Engineer: The target is a DUF2283 domain-containing protein from Bacteroidota: MKYRIDIGSPVDYEELVAYVIINGQQVALINQDKGSNAVMVELLDTHANGKGVEFDVLIEALQKAKKILLG

The starting minibinder is: GLIIRKAAGVVLEYDKDVKSLKDVPIIIEPNPDFPWEPIPKEEYPEDDPNILIFKDKDDLLTITYKDGQFTISIEN

Predicted structure:
Amino acid sequence: MKYRIDIGSPVDYEELVAYVIINGQQVALINQDKGSNAVMVELLDTHANGKGVEFDVLIEALQKAKKILLG
Amino acid sequence: GLIIRKAAGVVLEYDKDVKSLKDVPIIIEPNPDFPWEPIPKEEYPEDDPNILIFKDKDDLLTITYKDGQFTISIEN
């Protein structure tokens, strides 16, 4: 498993969000509170994973999360 | 009132007081980006009416209801 995308509806957000999970840890939150044409990424600290997350896996996961959330 | 949630070609429409996934209409809209197909019953890891599992070429989609919450999860 390269990544997992969880879709949620947390109370602080107006629309659905996507949680991006890599290596069992959430690394980002994708929201659309500024509209579906202005999707925003909230990056989380991955320092506890040591050397971070794989570049290509992160890019793929973020692109997938946006596509899922908007689809 | 009624709640409508849509992501990845999955549409859920439910009352906030719903108690089980079996009571929620789940619509998989035709979408070439998300060609979800249900997995066979024998491939389910457990016999739980509050879990629905779909797959496409690269991904596993799980819809779960627990404690008043719906979760849509996609694994690659």
């Amino acid at each position: 498993m390269k990544y997992r995308i969880d879709i949620g509806s947390p109370v602080d957000y107006e629309e659905l969000v996507a949680y991006v999970i890599i290596n069992g840890q959430q690394v980002a939150l994708i929201n659309q509170d500024k509209g579906s044409n202005a999707v925003m990424v909230e990056l989380l600290d991955t320092h506890a994973n040591g050397k971070g997350v794989e570049f290509d896996v992160l890019i793929e996961a973020l692109q997938k999360a946006k596509k899922i959330l908007l689809g | 009132g009624l709640i409508i949630r849509k992501a990845a070609g999955v549409v859920l429409e439910y009352d906030k007081d719903v108690k089980s996934l079996k009571d929620v209409p789940i619509i998989i809209e035709p979408n070439p980006d998300f060609p979800w197909e249900p997995i066979p019953k024998e491939e389910y890891p457990e016999d739980d009416p509050n879990i629905l599992i779909f797959k496409d070429k690269d991904d596993l989609l799980t819809i779960t209801y627990k404690d008043g919450q719906f979760t849509i999860s996609i694994e690659n």

Analyst: All structures and binding effects here are predictions, not measurements, and may be mistaken.

Engineer: What does V18S do to the binder?

Analyst: V18 sits in a loop with no lasting target contact. Predicted affinity is essentially unchanged, so the starting design remains our template. Serine makes no steady contact either, though binder R5 loses its hydrogen bond to target S9.

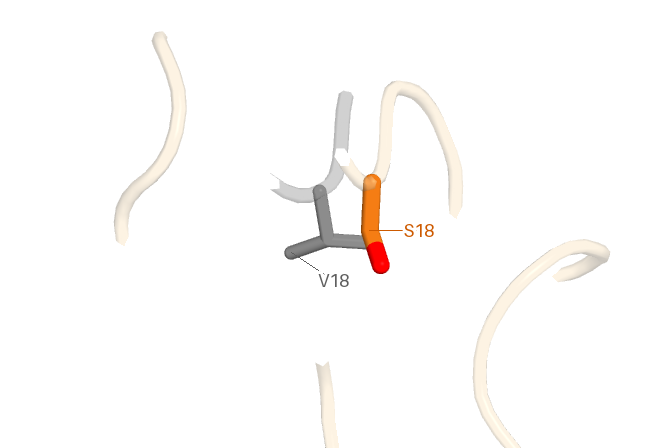
V18S, with the old side chain gray and the new one orange; target residues, blue in close-ups, are too distant to appear. Here and below, any dashes link polar atoms that lie close in one sampled model; only those that persist from model to model count as bonds in the text.

Engineer: And A8I/G9P?

Analyst: These loop residues form backbone hydrogen bonds with target I68 and G71 respectively, and A8 also rests against I68. The result is a predicted loss. Both positions disengage, as do binder R5 and A7. Isoleucine's bulk or proline's missing amide hydrogen could be responsible.

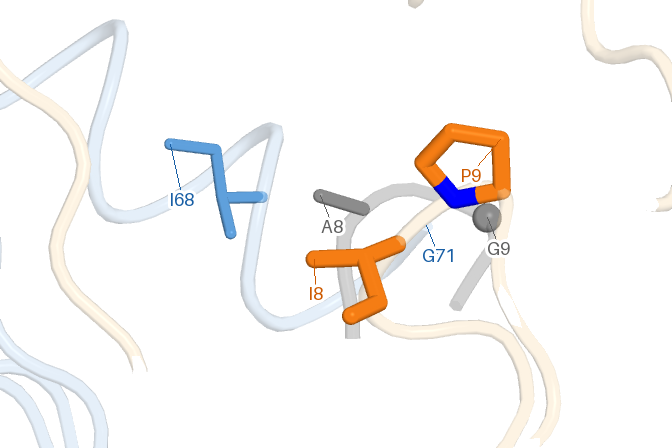
A8I/G9P beside target I68 and G71.

Engineer: What about A8G/F54Y?

Analyst: A8 touches and hydrogen-bonds to target I68, while F54, in the third strand, has no steady target contact. This mutant is expected to enhance affinity and becomes the template. G8 keeps the backbone bond, and Y54 stays off the interface. Glycine may let the loop bend more comfortably, but neither mutation can be credited alone.

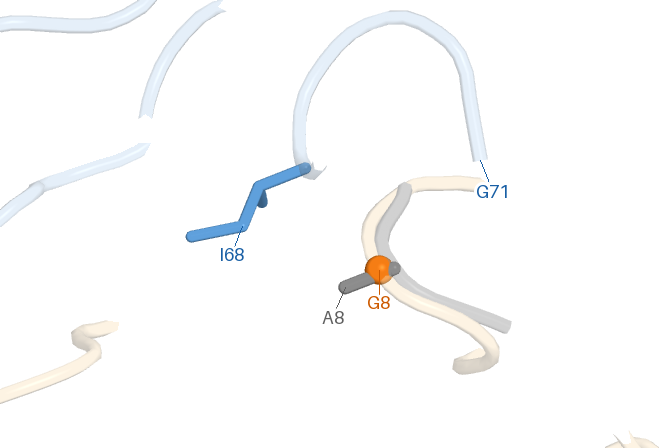
A8G beside target I68 and G71.

Engineer: How does F34I fare?

Analyst: F34 reaches from a loop onto K67 and I68 of the target's helix. A large loss is predicted. Isoleucine holds only K67, and binder D33 loses its salt bridge to that lysine. A branched side chain probably cannot cover the surface the flat ring does.

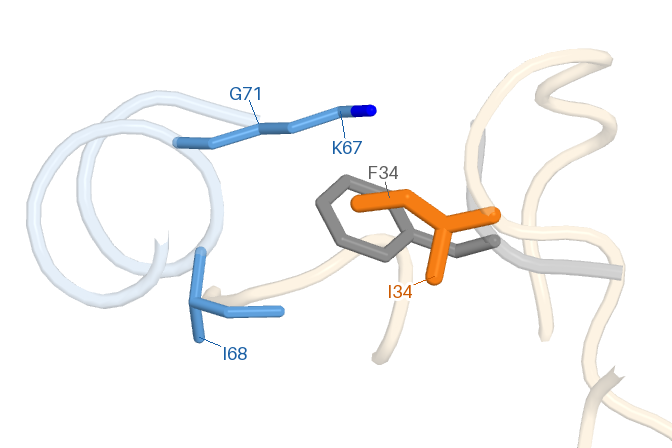
F34I with target K67, I68 and G71.

Engineer: What happens with I74V?

Analyst: I74, in the fifth strand, pairs its backbone with target I5 and leans on target I68. This is a predicted gain, and V74 joins the template. Valine keeps both interactions, so the contacts do not explain the difference.

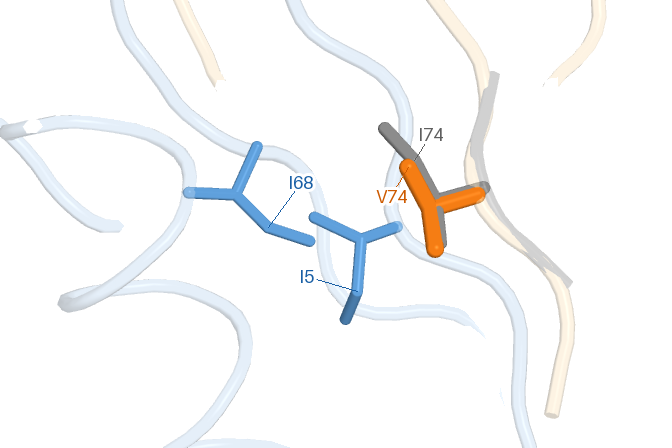
I74V with target I5 and I68.

Engineer: And A7N/D33N?

Analyst: A7, in the first strand, lies against target I7, and loop residue D33 against target K67. The pair is expected to reduce affinity sharply. N7 still meets I7, but N33 only grazes K67, and binder G9 loses its bond to target G71. A polar amide on a hydrophobic patch may be costly, as may removing a negative charge near lysine.

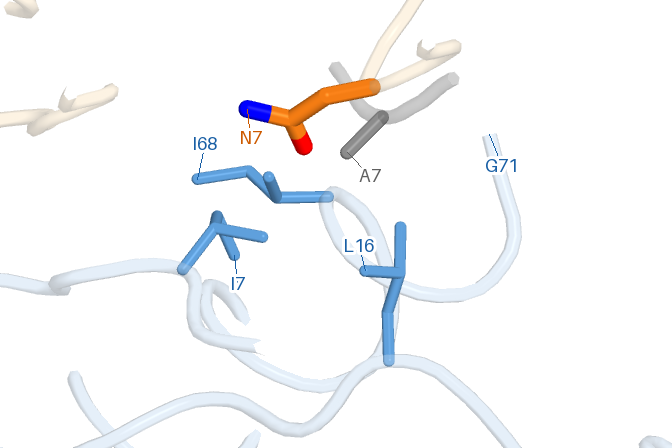
A7N among target I7, L16, I68 and G71.

Engineer: What does F34N do?

Analyst: The template's ring covers target K67 and I68. Replacing it brings a large predicted loss. Asparagine finds no stable contact, the binder shifts position, and its G8 no longer bonds to I68. This suggests the ring helps anchor the whole arrangement.

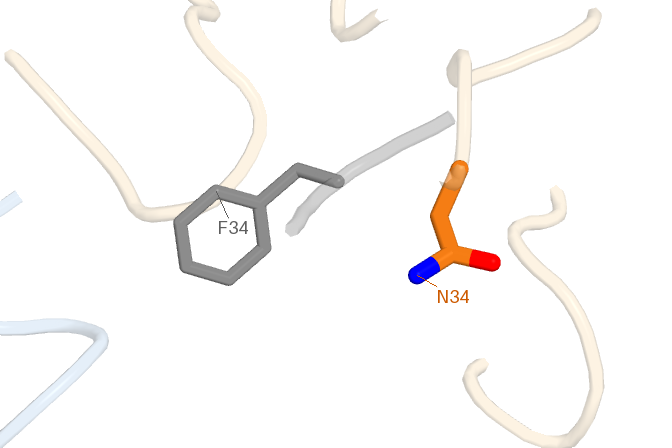
F34N, with the old binder overlaid on the new pose and no target residue near enough to draw.

Engineer: How about R5K/P35N?

Analyst: R5, in the first strand, hydrogen-bonds to target S9 and rests on target L16; loop residue P35 has no lasting contact. The mutant gives a predicted gain, and both mutations enter the template. K5 only brushes S9 and L16, and N35 stays unengaged. Binder D59 settles against target K64, while binder A7 and I72 loosen from target I7. These mixed changes offer no clear explanation.

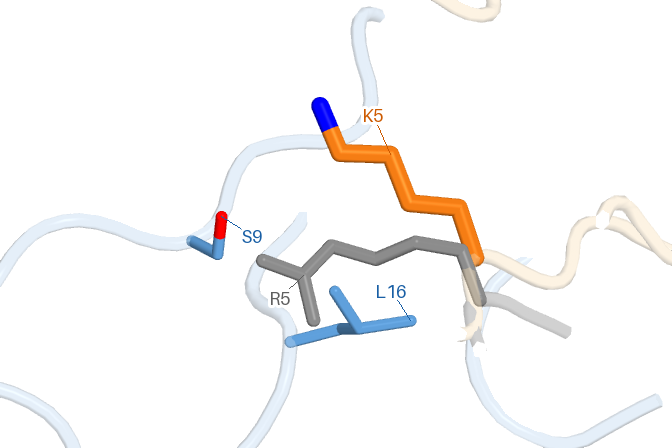
R5K near target S9 and L16.

Engineer: And K5M?

Analyst: K5 has only glancing contact with target S9 and L16. Expected affinity stays level, so the template keeps lysine. Methionine reaches target I7, apparently without net benefit.

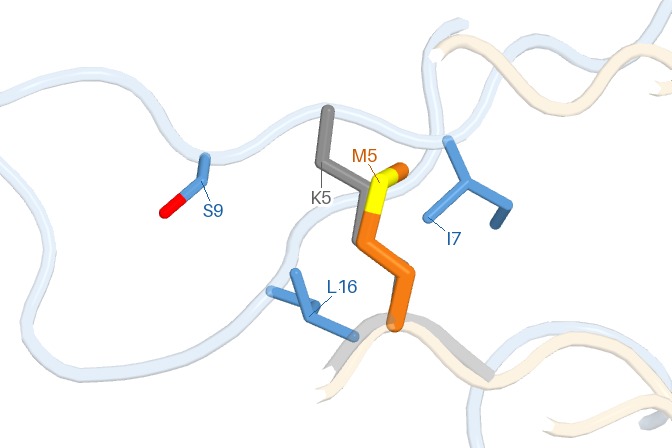
K5M near target I7, S9 and L16.

Engineer: What comes of I4A/A7M?

Analyst: In the first strand, I4 skims target L16, and A7 skims target I7 and I68. Together the mutations are expected to reduce affinity. A4 loses touch, while M7 presses against I7 and I68. Trimming I4 might weaken the binder's fold, or methionine might crowd the interface; the contacts do not settle it.

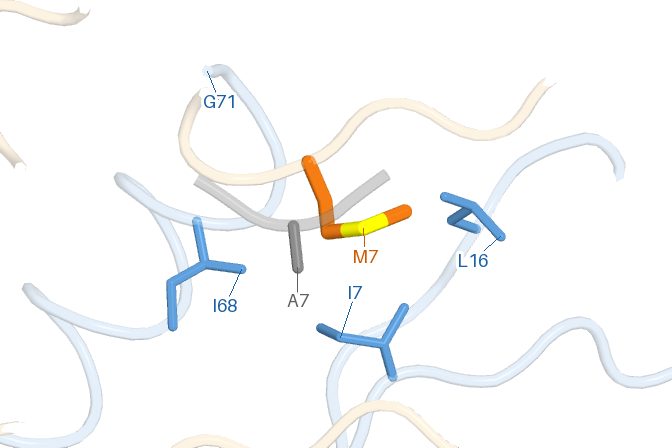
A7M among target I7, L16, I68 and G71.

Engineer: What about G8T?

Analyst: G8 holds target I68 through a backbone hydrogen bond. The predicted loss is large. Threonine keeps that bond and adds contact with I68, but binder F34 loses a contact it has with target K64 in this template. A branched residue may strain the loop, which would also fit the A8I/G9P result.

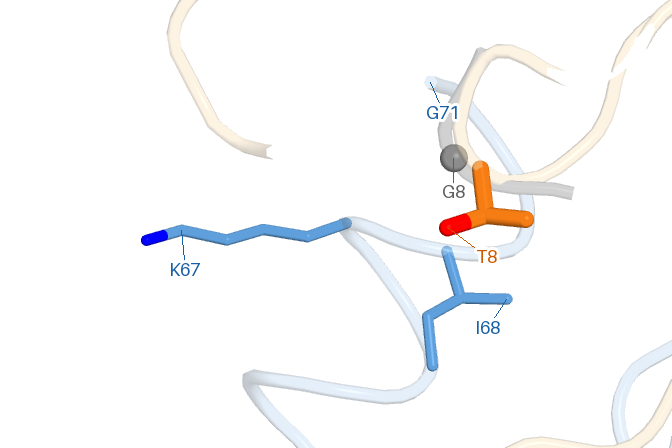
G8T beside target K67, I68 and G71.

Engineer: And K6R/N31E?

Analyst: First-strand K6 lightly touches target I7, L16 and G71, and loop residue N31 just reaches G71. No appreciable change is predicted, and the template stands. R6 remains peripheral, while E31 makes firmer contact with G71 that seems to add little.

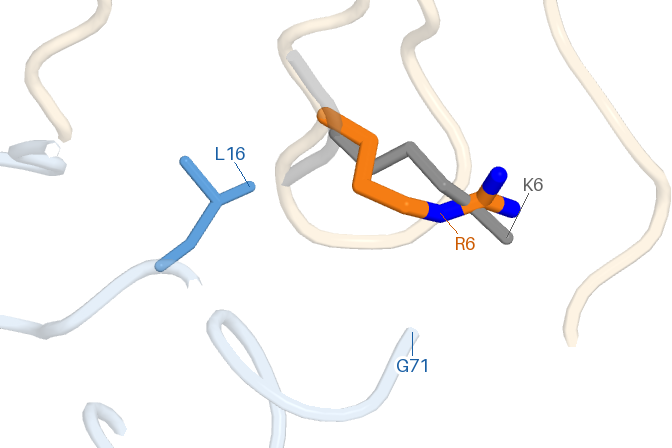
K6R near target L16 and G71.

Engineer: How does K5I/N76R do?

Analyst: K5 grazes target S9 and L16. N76 ends the fifth strand, bonding to the backbone of target K2 and Y3 and lying against Y3. This mutant is a predicted loss. Binder I5 only brushes L16. R76 keeps the asparagine's contacts and adds a salt bridge to target E60, but sits near target K2 and K64, and binder D59 loosens against K64. Repulsion from those lysines may outweigh the bridge, though K5I could contribute.

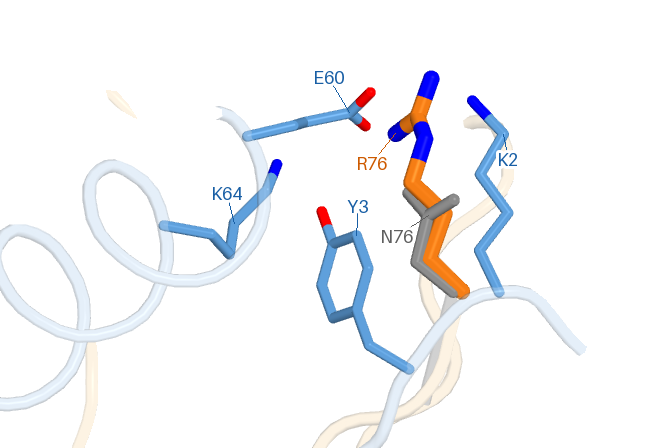
N76R among target K2, Y3, E60 and K64.

Engineer: What about F34R?

Analyst: Here F34 spans target K64, K67 and I68. Arginine is expected to reduce affinity. It trades those contacts for a hydrogen bond to the backbone of target G71, while binder G9 loses its own bond there. A polar link seems a poor substitute for the ring's broad nonpolar contact.

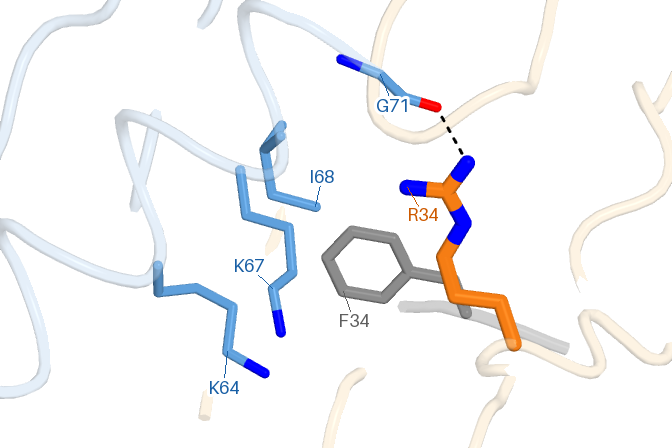
F34R with target K64, K67, I68 and G71.

Engineer: And the reversion V74I?

Analyst: V74 pairs with target I5 and touches target I68. Predicted affinity hardly moves, so valine stays. Isoleucine keeps both interactions, and binder I72 regains close contact with target I7. Valine's earlier advantage may therefore depend on the surrounding sequence.

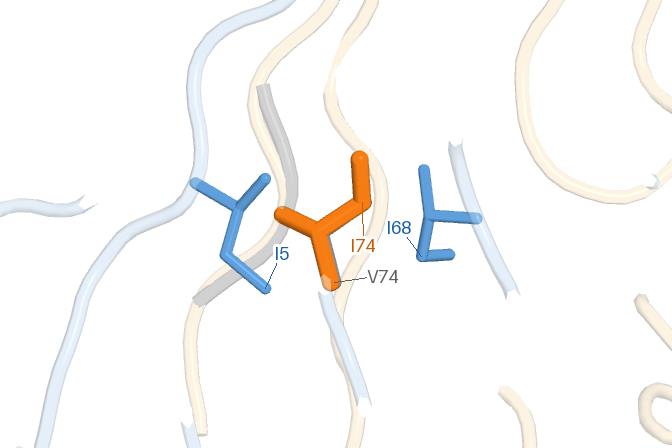
V74I with target I5 and I68.

Engineer: What if it comes as I4T/V74I?

Analyst: I4 just reaches target L16, and V74 meets target I5 and I68. The prediction is neutral, leaving the template as it is. Both replacements preserve those contacts, while binder K6 nestles against target G71 and binder I72 against target I7. Position 4 apparently tolerates a smaller branched residue.

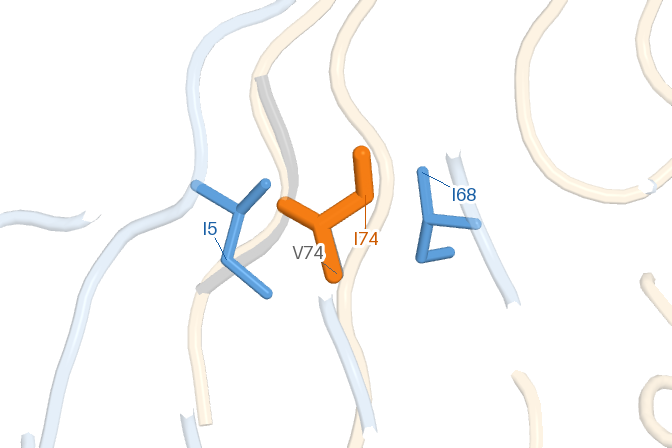
V74I in the I4T/V74I mutant, with target I5 and I68.

Engineer: Which design comes out best overall?

Analyst: The template carrying R5K/A8G/P35N/F54Y/I74V, with a large predicted gain over the start and a confidently modelled interface: GLIIKKAGGVVLEYDKDVKSLKDVPIIIEPNPDFNWEPIPKEEYPEDDPNILIYKDKDDLLTITYKDGQFTISVEN

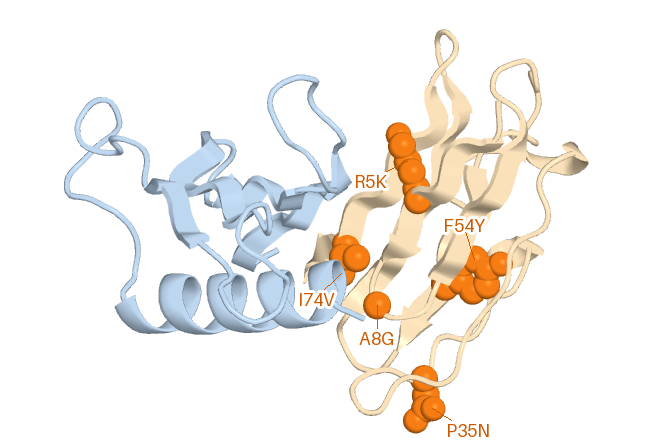
The final complex, with the target pale blue, the binder pale orange and side chains that differ from the start as orange spheres.

Engineer: So what does this target want from a binder?

Analyst: The predictions favor a strand that pairs with the target's N-terminal strand. Binder I72, V74 and N76 make backbone bonds to target I7, I5 and Y3 respectively, with N76 also reaching K2. Between them, binder S73 hydrogen-bonds to target D6, and binder E75 lies against target M1 and R4. Either valine or isoleucine suits position 74.

On the target's helix, they favor binder F34 across K64, K67 and I68, alongside D33 against K67 and a salt bridge from D59 to K64. Binder positions 8 and 9 fare best as glycines, bonding through their backbones to target I68 and G71.

They argue against replacing the ring at 34 or putting a branched residue at 8. Proline at 9, larger residues at 7 and arginine at 76 also look unfavorable, though each appears only alongside another mutation.